The binder covers a mostly hydrophobic patch on the transcriptional regulator MraZ from an unclassified Planctomycetota bacterium, where helices and strands meet, bordered by loops and charged side chains. It is a 72-residue minibinder with three helices. All structures and binding outcomes here are computed predictions, with no assay behind them.

Target sequence: MFTGNYRHVVDEKNRIAIPSVLRDCVSEKRDGAGFYITRGLEGCLFMFPPRLWDEFVTDNVSKLPFTSARRNFERAFIAHAFKISCDPQGRIVVPPPLKEYAGLERDVVLVGAPGRIEIWDYNKWQALDEDNTKNLDKLAEELHRGGR

Starting binder: HFSLYSLLRRVIARIFSEKIAKIISDLLIIAMFIKENADENGDDEEDEEDVEEMLKAIAKILKEKLKKHLSQ

This is the structural model for those sequences.
């Protein structure tokens, strides 16, 4: 399972090193080589090993009714996906259109999530993390006031 | 709801097994993208019906997968 968050940098060749903790969760024999990377929610990137990408598409998307909403999802998410390789040093090259979509600058955070790795701009991740802390505090305050 | 989604996303990984967390997370991703696309494309009533149909289908797949996993 992919877990934790790891601050890294995008180098001059648009490469990001995948932390060894996250790379060790993937086996080429079990999961396939490389990753599918695409647009994520909230302006991040989602990155899937090939086996987990196939499960996402085959077990979920392909079973949905063929509506305009499904086709729009396919165009927004699947059509923007790139198959990328991990080099011997554990680095990936971020496709320029996805770097632009996520607003990636020099500092990034790689985040483990169920079945995927997320890539965030560092400042955007910091802002999201602060908002989540505030929302937890507000929820706790409301429950305290409402529940005696 | 945007804030609640972000919170639920983090909580799902902590509460559920790896397999269940992935099932919920994958379907939640699809549902959230469909909702975001509908909001950006305006208030076309035909799009709203397609979105509702898709959200119902996603909920059905989720229920079937959870039932199958629990029965094993």
């Amino acid at each position: 399972m992919f877990t934790g968050n790891y601050r890294h940098v995008v180098d001059e060749k648009n490469r990001i090193a995948i932390p060894s903790v996250l790379r060790d969760c993937v086996s080429e024999k079990r999961d396939g080589a490389g990753f599918y990377i695409t647009r994520g929610l909230e302006g991040c990137l989602f990155m899937f090993p090939p086996r987990l990408w196939d499960e996402f598409v085959t077990d979920n998307v392909s079973k949905l009714p063929f509506t305009s909403a499904r086709r729009n999802f396919e165009r927004a998410f699947i059509a923007h996906a790139f198959k990328i390789s991990c080099d011997p040093q554990g680095r990936i090259v971020v496709p320029p259109p996805l770097k632009e979509y996520a607003g990636l600058e020099r500092d990034v955070v790689l985040v483990g999530a169920p079945g995927r790795i997320e890539i965030w701009d560092y400042n955007k991740w910091q802002a999201l993390d602060e908002d989540n802390t505030k929302n937890l505090d507000k929820l706790a305050e409301e429950l305290h006031r409402g529940g005696r | 709801h945007f804030s609640l989604y972000s919170l639920l996303r983090r909580v799902i990984a902590r509460i559920f097994s790896e397999k269940i967390a992935k099932i919920i997370s994958d379907l939640l991703i699809i549902a959230m993208f469909i909702k975001e696309n509908a909001d950006e494309n305006g208030d076309d009533e035909e799009d709203e019906e397609d979105v509702e149909e898709m959200l119902k289908a996603i909920a059905k797949i989720l229920k079937e997968k959870l039932k199958k996993h629990l029965s094993q």

At the start, binder helix 2 lies across target F46, F56, F73 and F77. Helix 1 sits by target E42, and helix 3 follows the target loop around P65. Mutations are always in the binder, and each round is compared with the working design, the best so far.

## Round 1: S3A, E36Y

With S3A and E36Y, predicted affinity holds. Neither serine nor alanine at position 3, in helix 1, keeps a steady contact. E36 in helix 2 only grazes target L41, and tyrosine finds no lasting partner. The starting binder remains the working design.

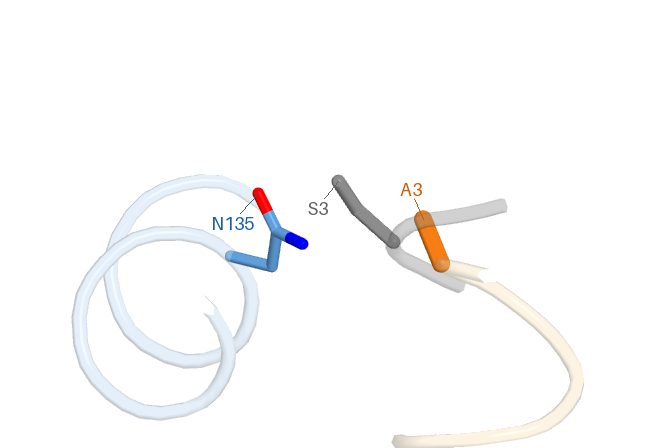
S3A near target N135, with the old side chain gray, the new one orange and target residues blue. Only one of the repeated predictions is pictured each time, with dashes for its possible hydrogen bonds; only those that persist from model to model count as bonds in the text.

## Round 2: F2L, D26A, I58F

Under the F2L, D26A and I58F variant, the modelled interaction is disfavoured, so it is dropped. L2 still rests against target E42, and A26 against target F56. In helix 3, F58 reaches target L64 more fully than isoleucine does, but binder I61 loses that contact, perhaps displaced by the ring. No single mutation can be blamed.

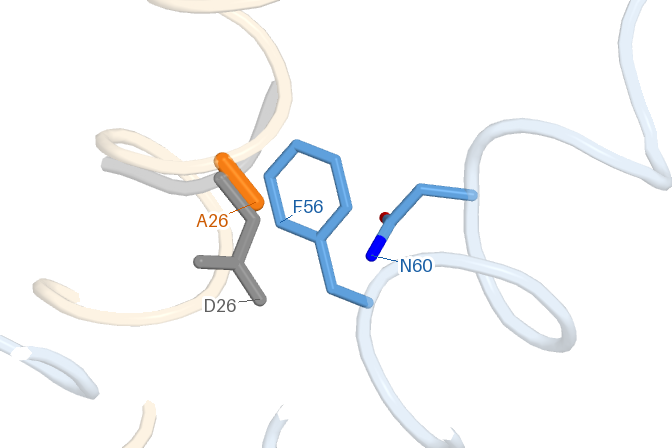
D26A beside target F56 and N60.

## Round 3: L7M, M54K

In short, L7M with M54K is predicted to be far worse, and is discarded. Position 7 keeps its contact with target L136. M54, in helix 3, nestles among target L64, P65, T67, A69 and R70. Lysine hydrogen-bonds to target T67 and the P65 backbone but loses R70, and binder D50 and E53 lose packing against the loop. A long, positive side chain may fit poorly so near an arginine.

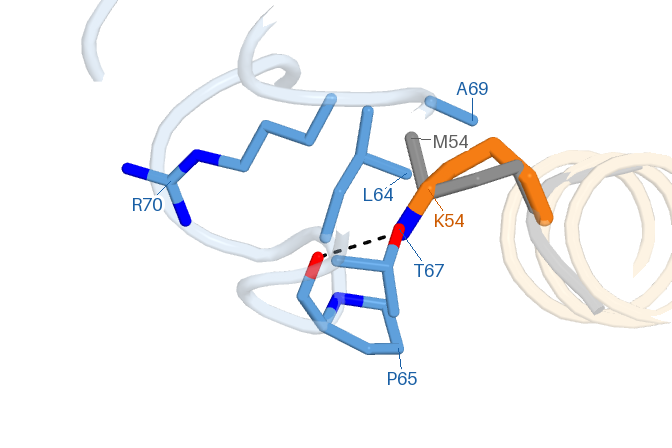
M54K among target L64, P65, T67, A69 and R70.

## Round 4: R9K, A21N

If R9K and A21N are applied, predicted binding stays flat, and neither is kept. R9 in helix 1 forms salt bridges with target E42 and E118 but also sits near the like-charged target R116. Lysine has no steady contact, so the arginine's attraction and repulsion may roughly cancel. N21, like alanine, lies against target P114.

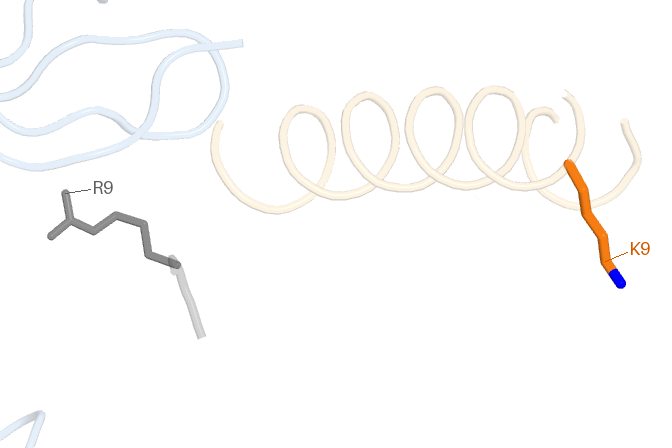
R9K, with the old binder laid onto the new pose and no target residue close enough to draw.

## Round 5: S3H, D26M, F33M

There is reason to expect that S3H, D26M and F33M leave binding neither stronger nor weaker, so the working design stands. H3 brushes target E42 and N135, and M26 adds target L52 to its F56 contact. M33, in helix 2, meets the same target residues as phenylalanine (G40, L41, F73 and F77), suggesting that this site accepts a sizeable hydrophobe without a ring.

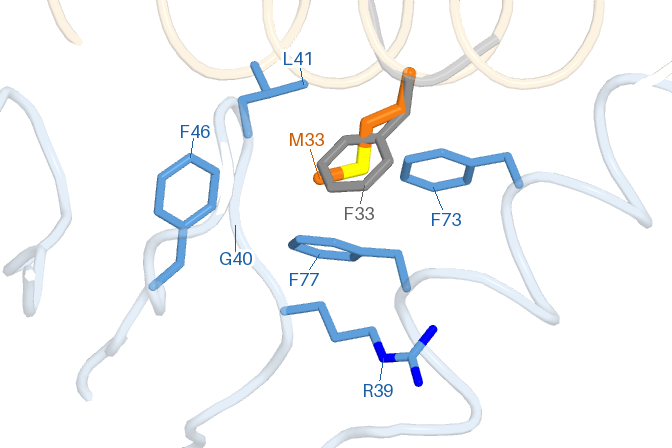
F33M beside target G40, L41, F73 and F77.

## Round 6: L27Y, M54Y

Of the working design and the L27Y, M54Y variant, the working design is by far the better predicted binder, and it stays. Y27 adds a hydrogen bond to its contact with target N60. Y54 keeps target L64, A69 and R70 but loses P65 and T67, and binder E53 also leaves P65. The rigid ring may push helix 3 off the loop.

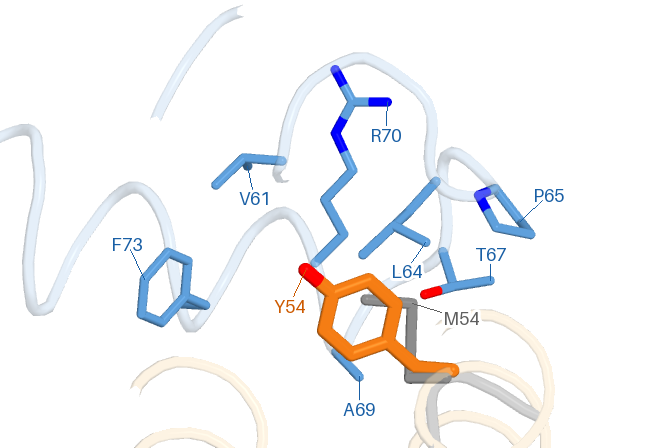
M54Y among target L64, P65, T67, A69 and R70.

## Round 7: R10L, V51A

With R10L and V51A, computed affinity holds, and nothing is carried forward. Leucine at position 10, in helix 1, keeps the contact with target N132 but gives up the salt bridge to target D129, which therefore seems dispensable. Position 51 in helix 3 only skims target A69 either way.

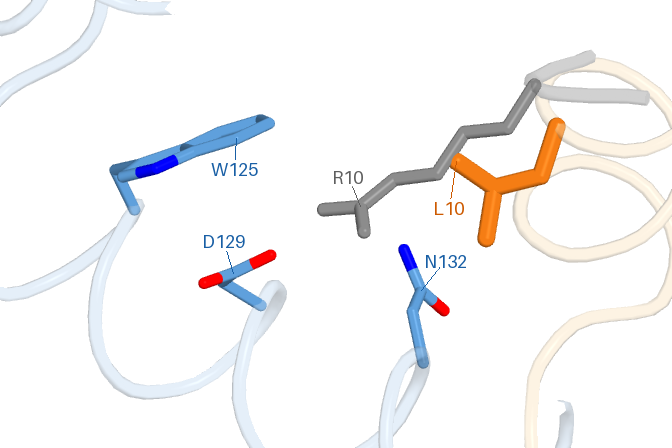
R10L near target W125, D129 and N132.

## Round 8: R9L, E36L

Under the R9L and E36L variant, the modelled interaction is favoured, and this becomes the working design. L9 gives up the salt bridges to target E42 and E118, escapes target R116 and lightly touches target P114. L36, like glutamate, only grazes target L41.

Helix 1 shifts: binder F2 settles against target L41, F46 and R116, while binder Y5 loses its contacts. This new packing may explain the gain, though neither mutation is tested alone.

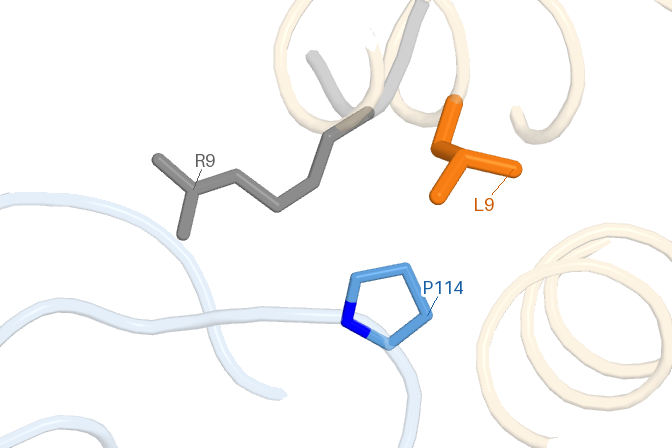
R9L near target P114, with the old binder laid onto the new pose.

## Round 9: R10S, I29R, D47T

Summed up, R10S, I29R and D47T are predicted to be much worse, and are rejected. S10 loses the arginine's hydrogen bond to the backbone of target F2, and T47 loses a faint contact with target S68. I29, in helix 2, sits among target F46, F56, F77 and R116. Arginine there puts a charge in a hydrophobic site beside another positive charge, the likeliest cause. Binder F2 also leaves its new site.

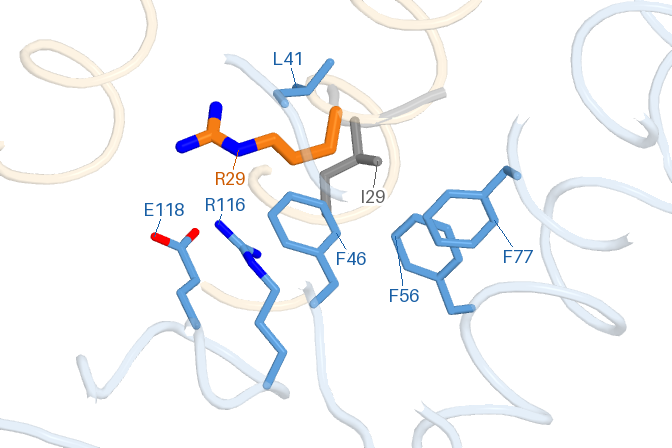
I29R among target L41, F46, F56, F77, R116 and E118.

## Round 10: I29V, M54W, I61Y

If I29V, M54W and I61Y are applied, predicted binding goes down sharply, so they are dropped. The shorter V29 gains target L41 but loses F77 and R116. W54 keeps methionine's partners and hydrogen-bonds to target T67 and the P65 backbone, while Y61 bonds to the backbone of target D59. These added contacts do not explain the fall. Underfilling at 29 or crowding at 54 might.

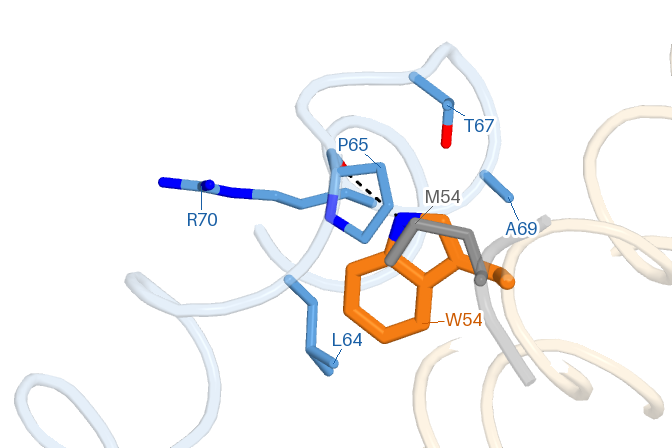
M54W among target L64, P65, T67, A69 and R70.

## Round 11: L4I, E18A, I61L

L4I, E18A and I61L are expected to make binding neither stronger nor weaker, and are not kept. I4 retains target N132, N135 and L136, and A18 still meets target M1. L61, in helix 3, trades target L64 for N60, while binder I30 and I58 pick up L64, possibly compensating.

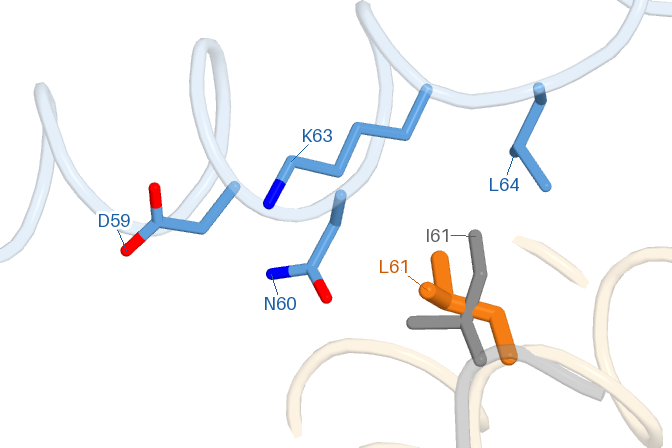
I61L near target D59, N60, K63 and L64.

## Round 12: S3Y, S25L, I34V

Between the working design and the S3Y, S25L, I34V variant, neither is predicted to bind better, so nothing changes. Y3 keeps target L128 but loses hydrogen bonds to target E42 and N132. L25 swaps a bond to target R116 for contact with P114, and position 34 still only skims target A69 and F73. Binder F2 loses its packing, perhaps offset as binder Y5 and S6 engage target E42.

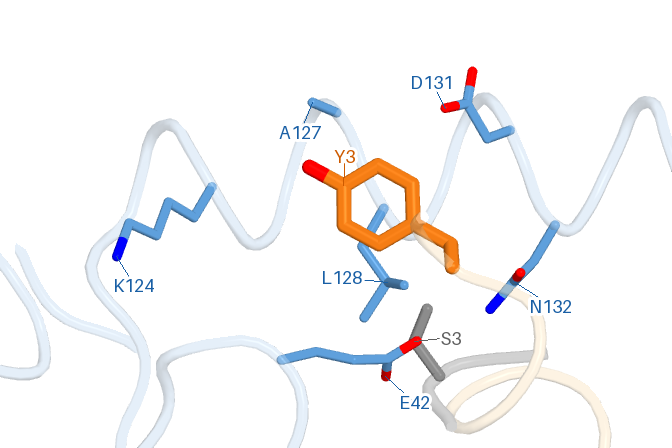
S3Y near target E42, L128 and N132, with the old binder laid onto the new pose.

## Round 13: L27I, K65A

As a result of L27I and K65A, predicted affinity decreases, and both are discarded. I27 keeps leucine's contact with target N60. K65, in helix 3, lies against target D59 and hydrogen-bonds to N60, and alanine is too short for either. That loss may contribute, though the bond also disappears in round 5 without an overall cost.

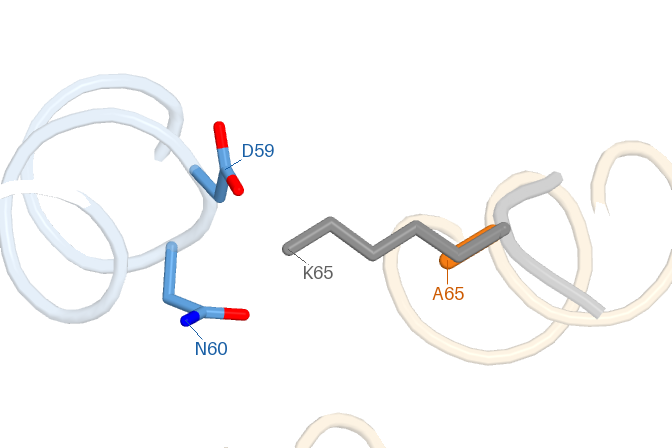
K65A near target D59 and N60.

## Round 14: L7Y, K22R, L27A

Under the L7Y, K22R and L27A variant, the modelled interaction is unaffected, and the working design stays. Y7 reaches target N132 and L136. R22, in helix 2, preserves lysine's packing and its salt bridge to target E55, but approaches the like-charged target R51. A27 loses target N60, suggesting that this contact matters little.

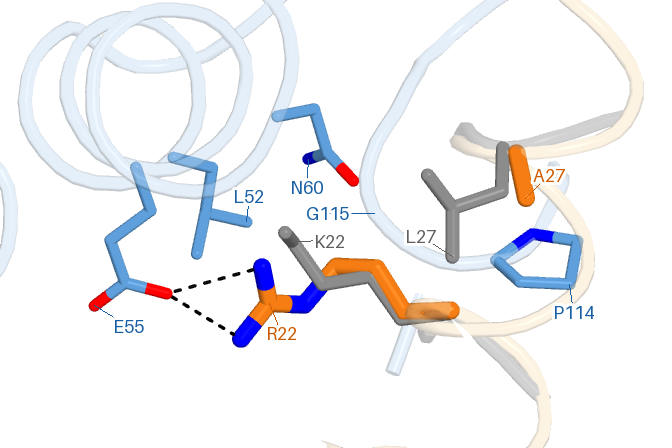
K22R and L27A near target L52, E55, N60, P114 and G115.

## Round 15: F2E, A21V

In a word, the prediction for F2E with A21V is worse, so the pair is dropped. V21 keeps alanine's contact with target P114. Glutamate at the start of helix 1 loses the ring's contacts with target L41, F46 and R116, and binder S3 lets go of target E42 and L128. A charge probably suits this largely hydrophobic spot poorly.

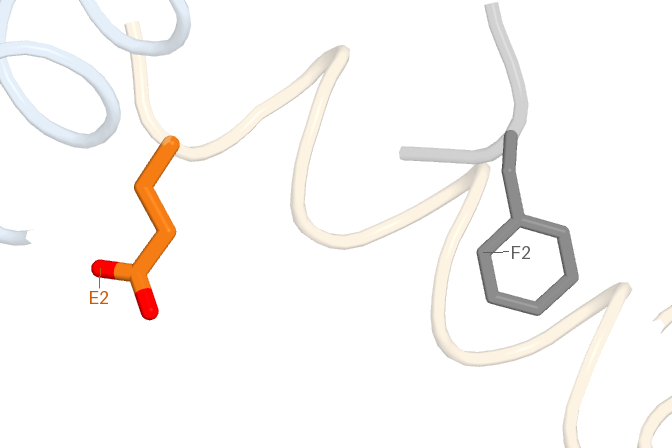
F2E, with the old binder laid onto the new pose and no target residue close enough to draw.

## Round 16: I34M, N37L, M54N

If I34M, N37L and M54N are applied, predicted binding goes up, and the variant becomes the working design. In helix 2, M34 settles against target A69, R70 and F73, where isoleucine makes only glancing contact. L37 trades a hydrogen bond to the backbone of target N72 for packing with N72 and A76.

N54 gives up methionine's packing and hydrogen-bonds to target T67, while binder I58 takes up target L64. The smaller residue may leave room for M34, but the three mutations share the credit.

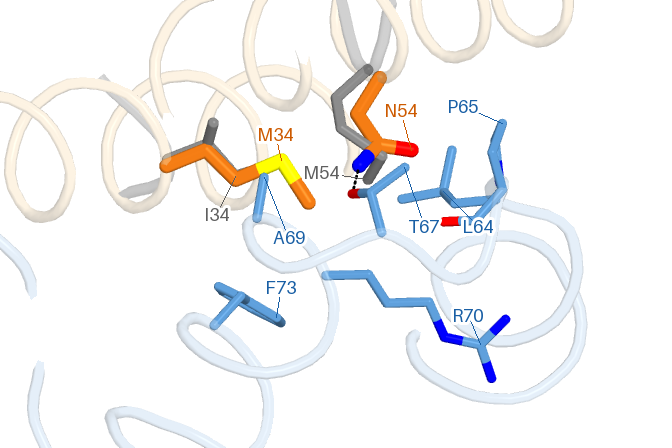
M54N and I34M near target L64, P65, T67, A69, R70 and F73.

## Round 17: L4P, R10E, E18P

There is reason to expect that L4P, R10E and E18P leave binding about the same, and they are not kept. P4 loses target L136, E10 loses a hydrogen bond to the backbone of target G112, and P18 loses its bond to target M1. Binder F2 also loses its packing. The contacts do not explain why this costs so little.

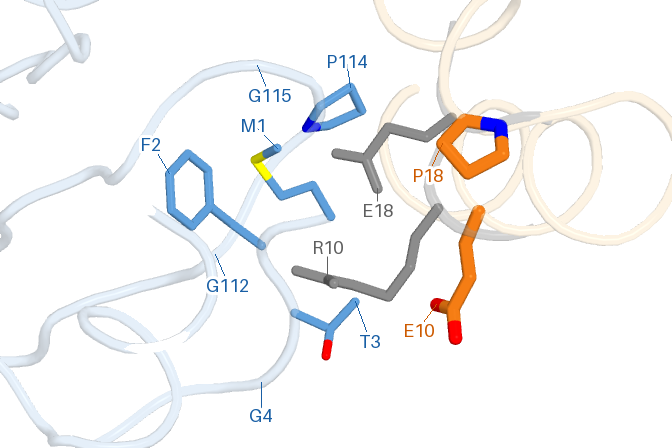
E18P and R10E near target M1, F2, G112 and P114.

## The final design

The best design overall comes from round 16. It carries R9L, I34M, E36L, N37L and M54N, has a confidently modelled interface and is predicted to bind better than the start.

Final binder: HFSLYSLLLRVIARIFSEKIAKIISDLLIIAMFMKLLADENGDDEEDEEDVEENLKAIAKILKEKLKKHLSQ

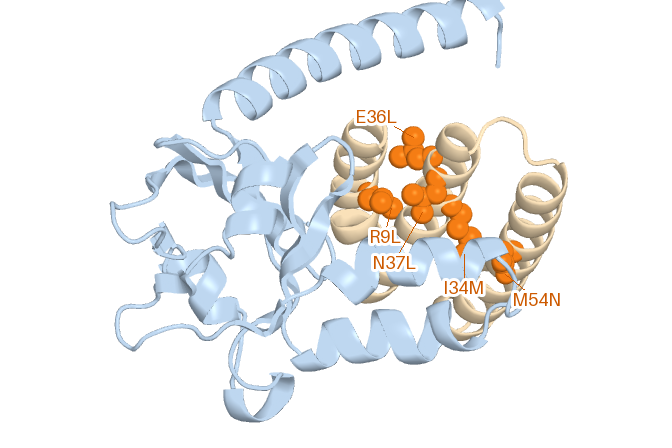
The final complex, with the target pale blue, the binder pale orange and side chains that differ from the start as orange spheres.

## What the target wants

The predictions favour a hydrophobic face on helix 2: binder I29, I30 and F33 (or methionine) over the target's phenylalanines, extended by M34 and L37 toward target A69 and A76. In helix 1 they favour binder F2 against target L41 and F46, and L9, paired with L36, over an arginine beside target R116.

At the edges, the favoured design has a positive residue at 22 for target E55, K65 reaching target N60, and a small polar residue at 54 bonding to target T67. Binder positions 3, 4 and 10 appear tolerant.

Though each is tested only alongside other mutations, the predictions argue against lysine or large rings at 54, arginine or valine at 29, and glutamate at 2.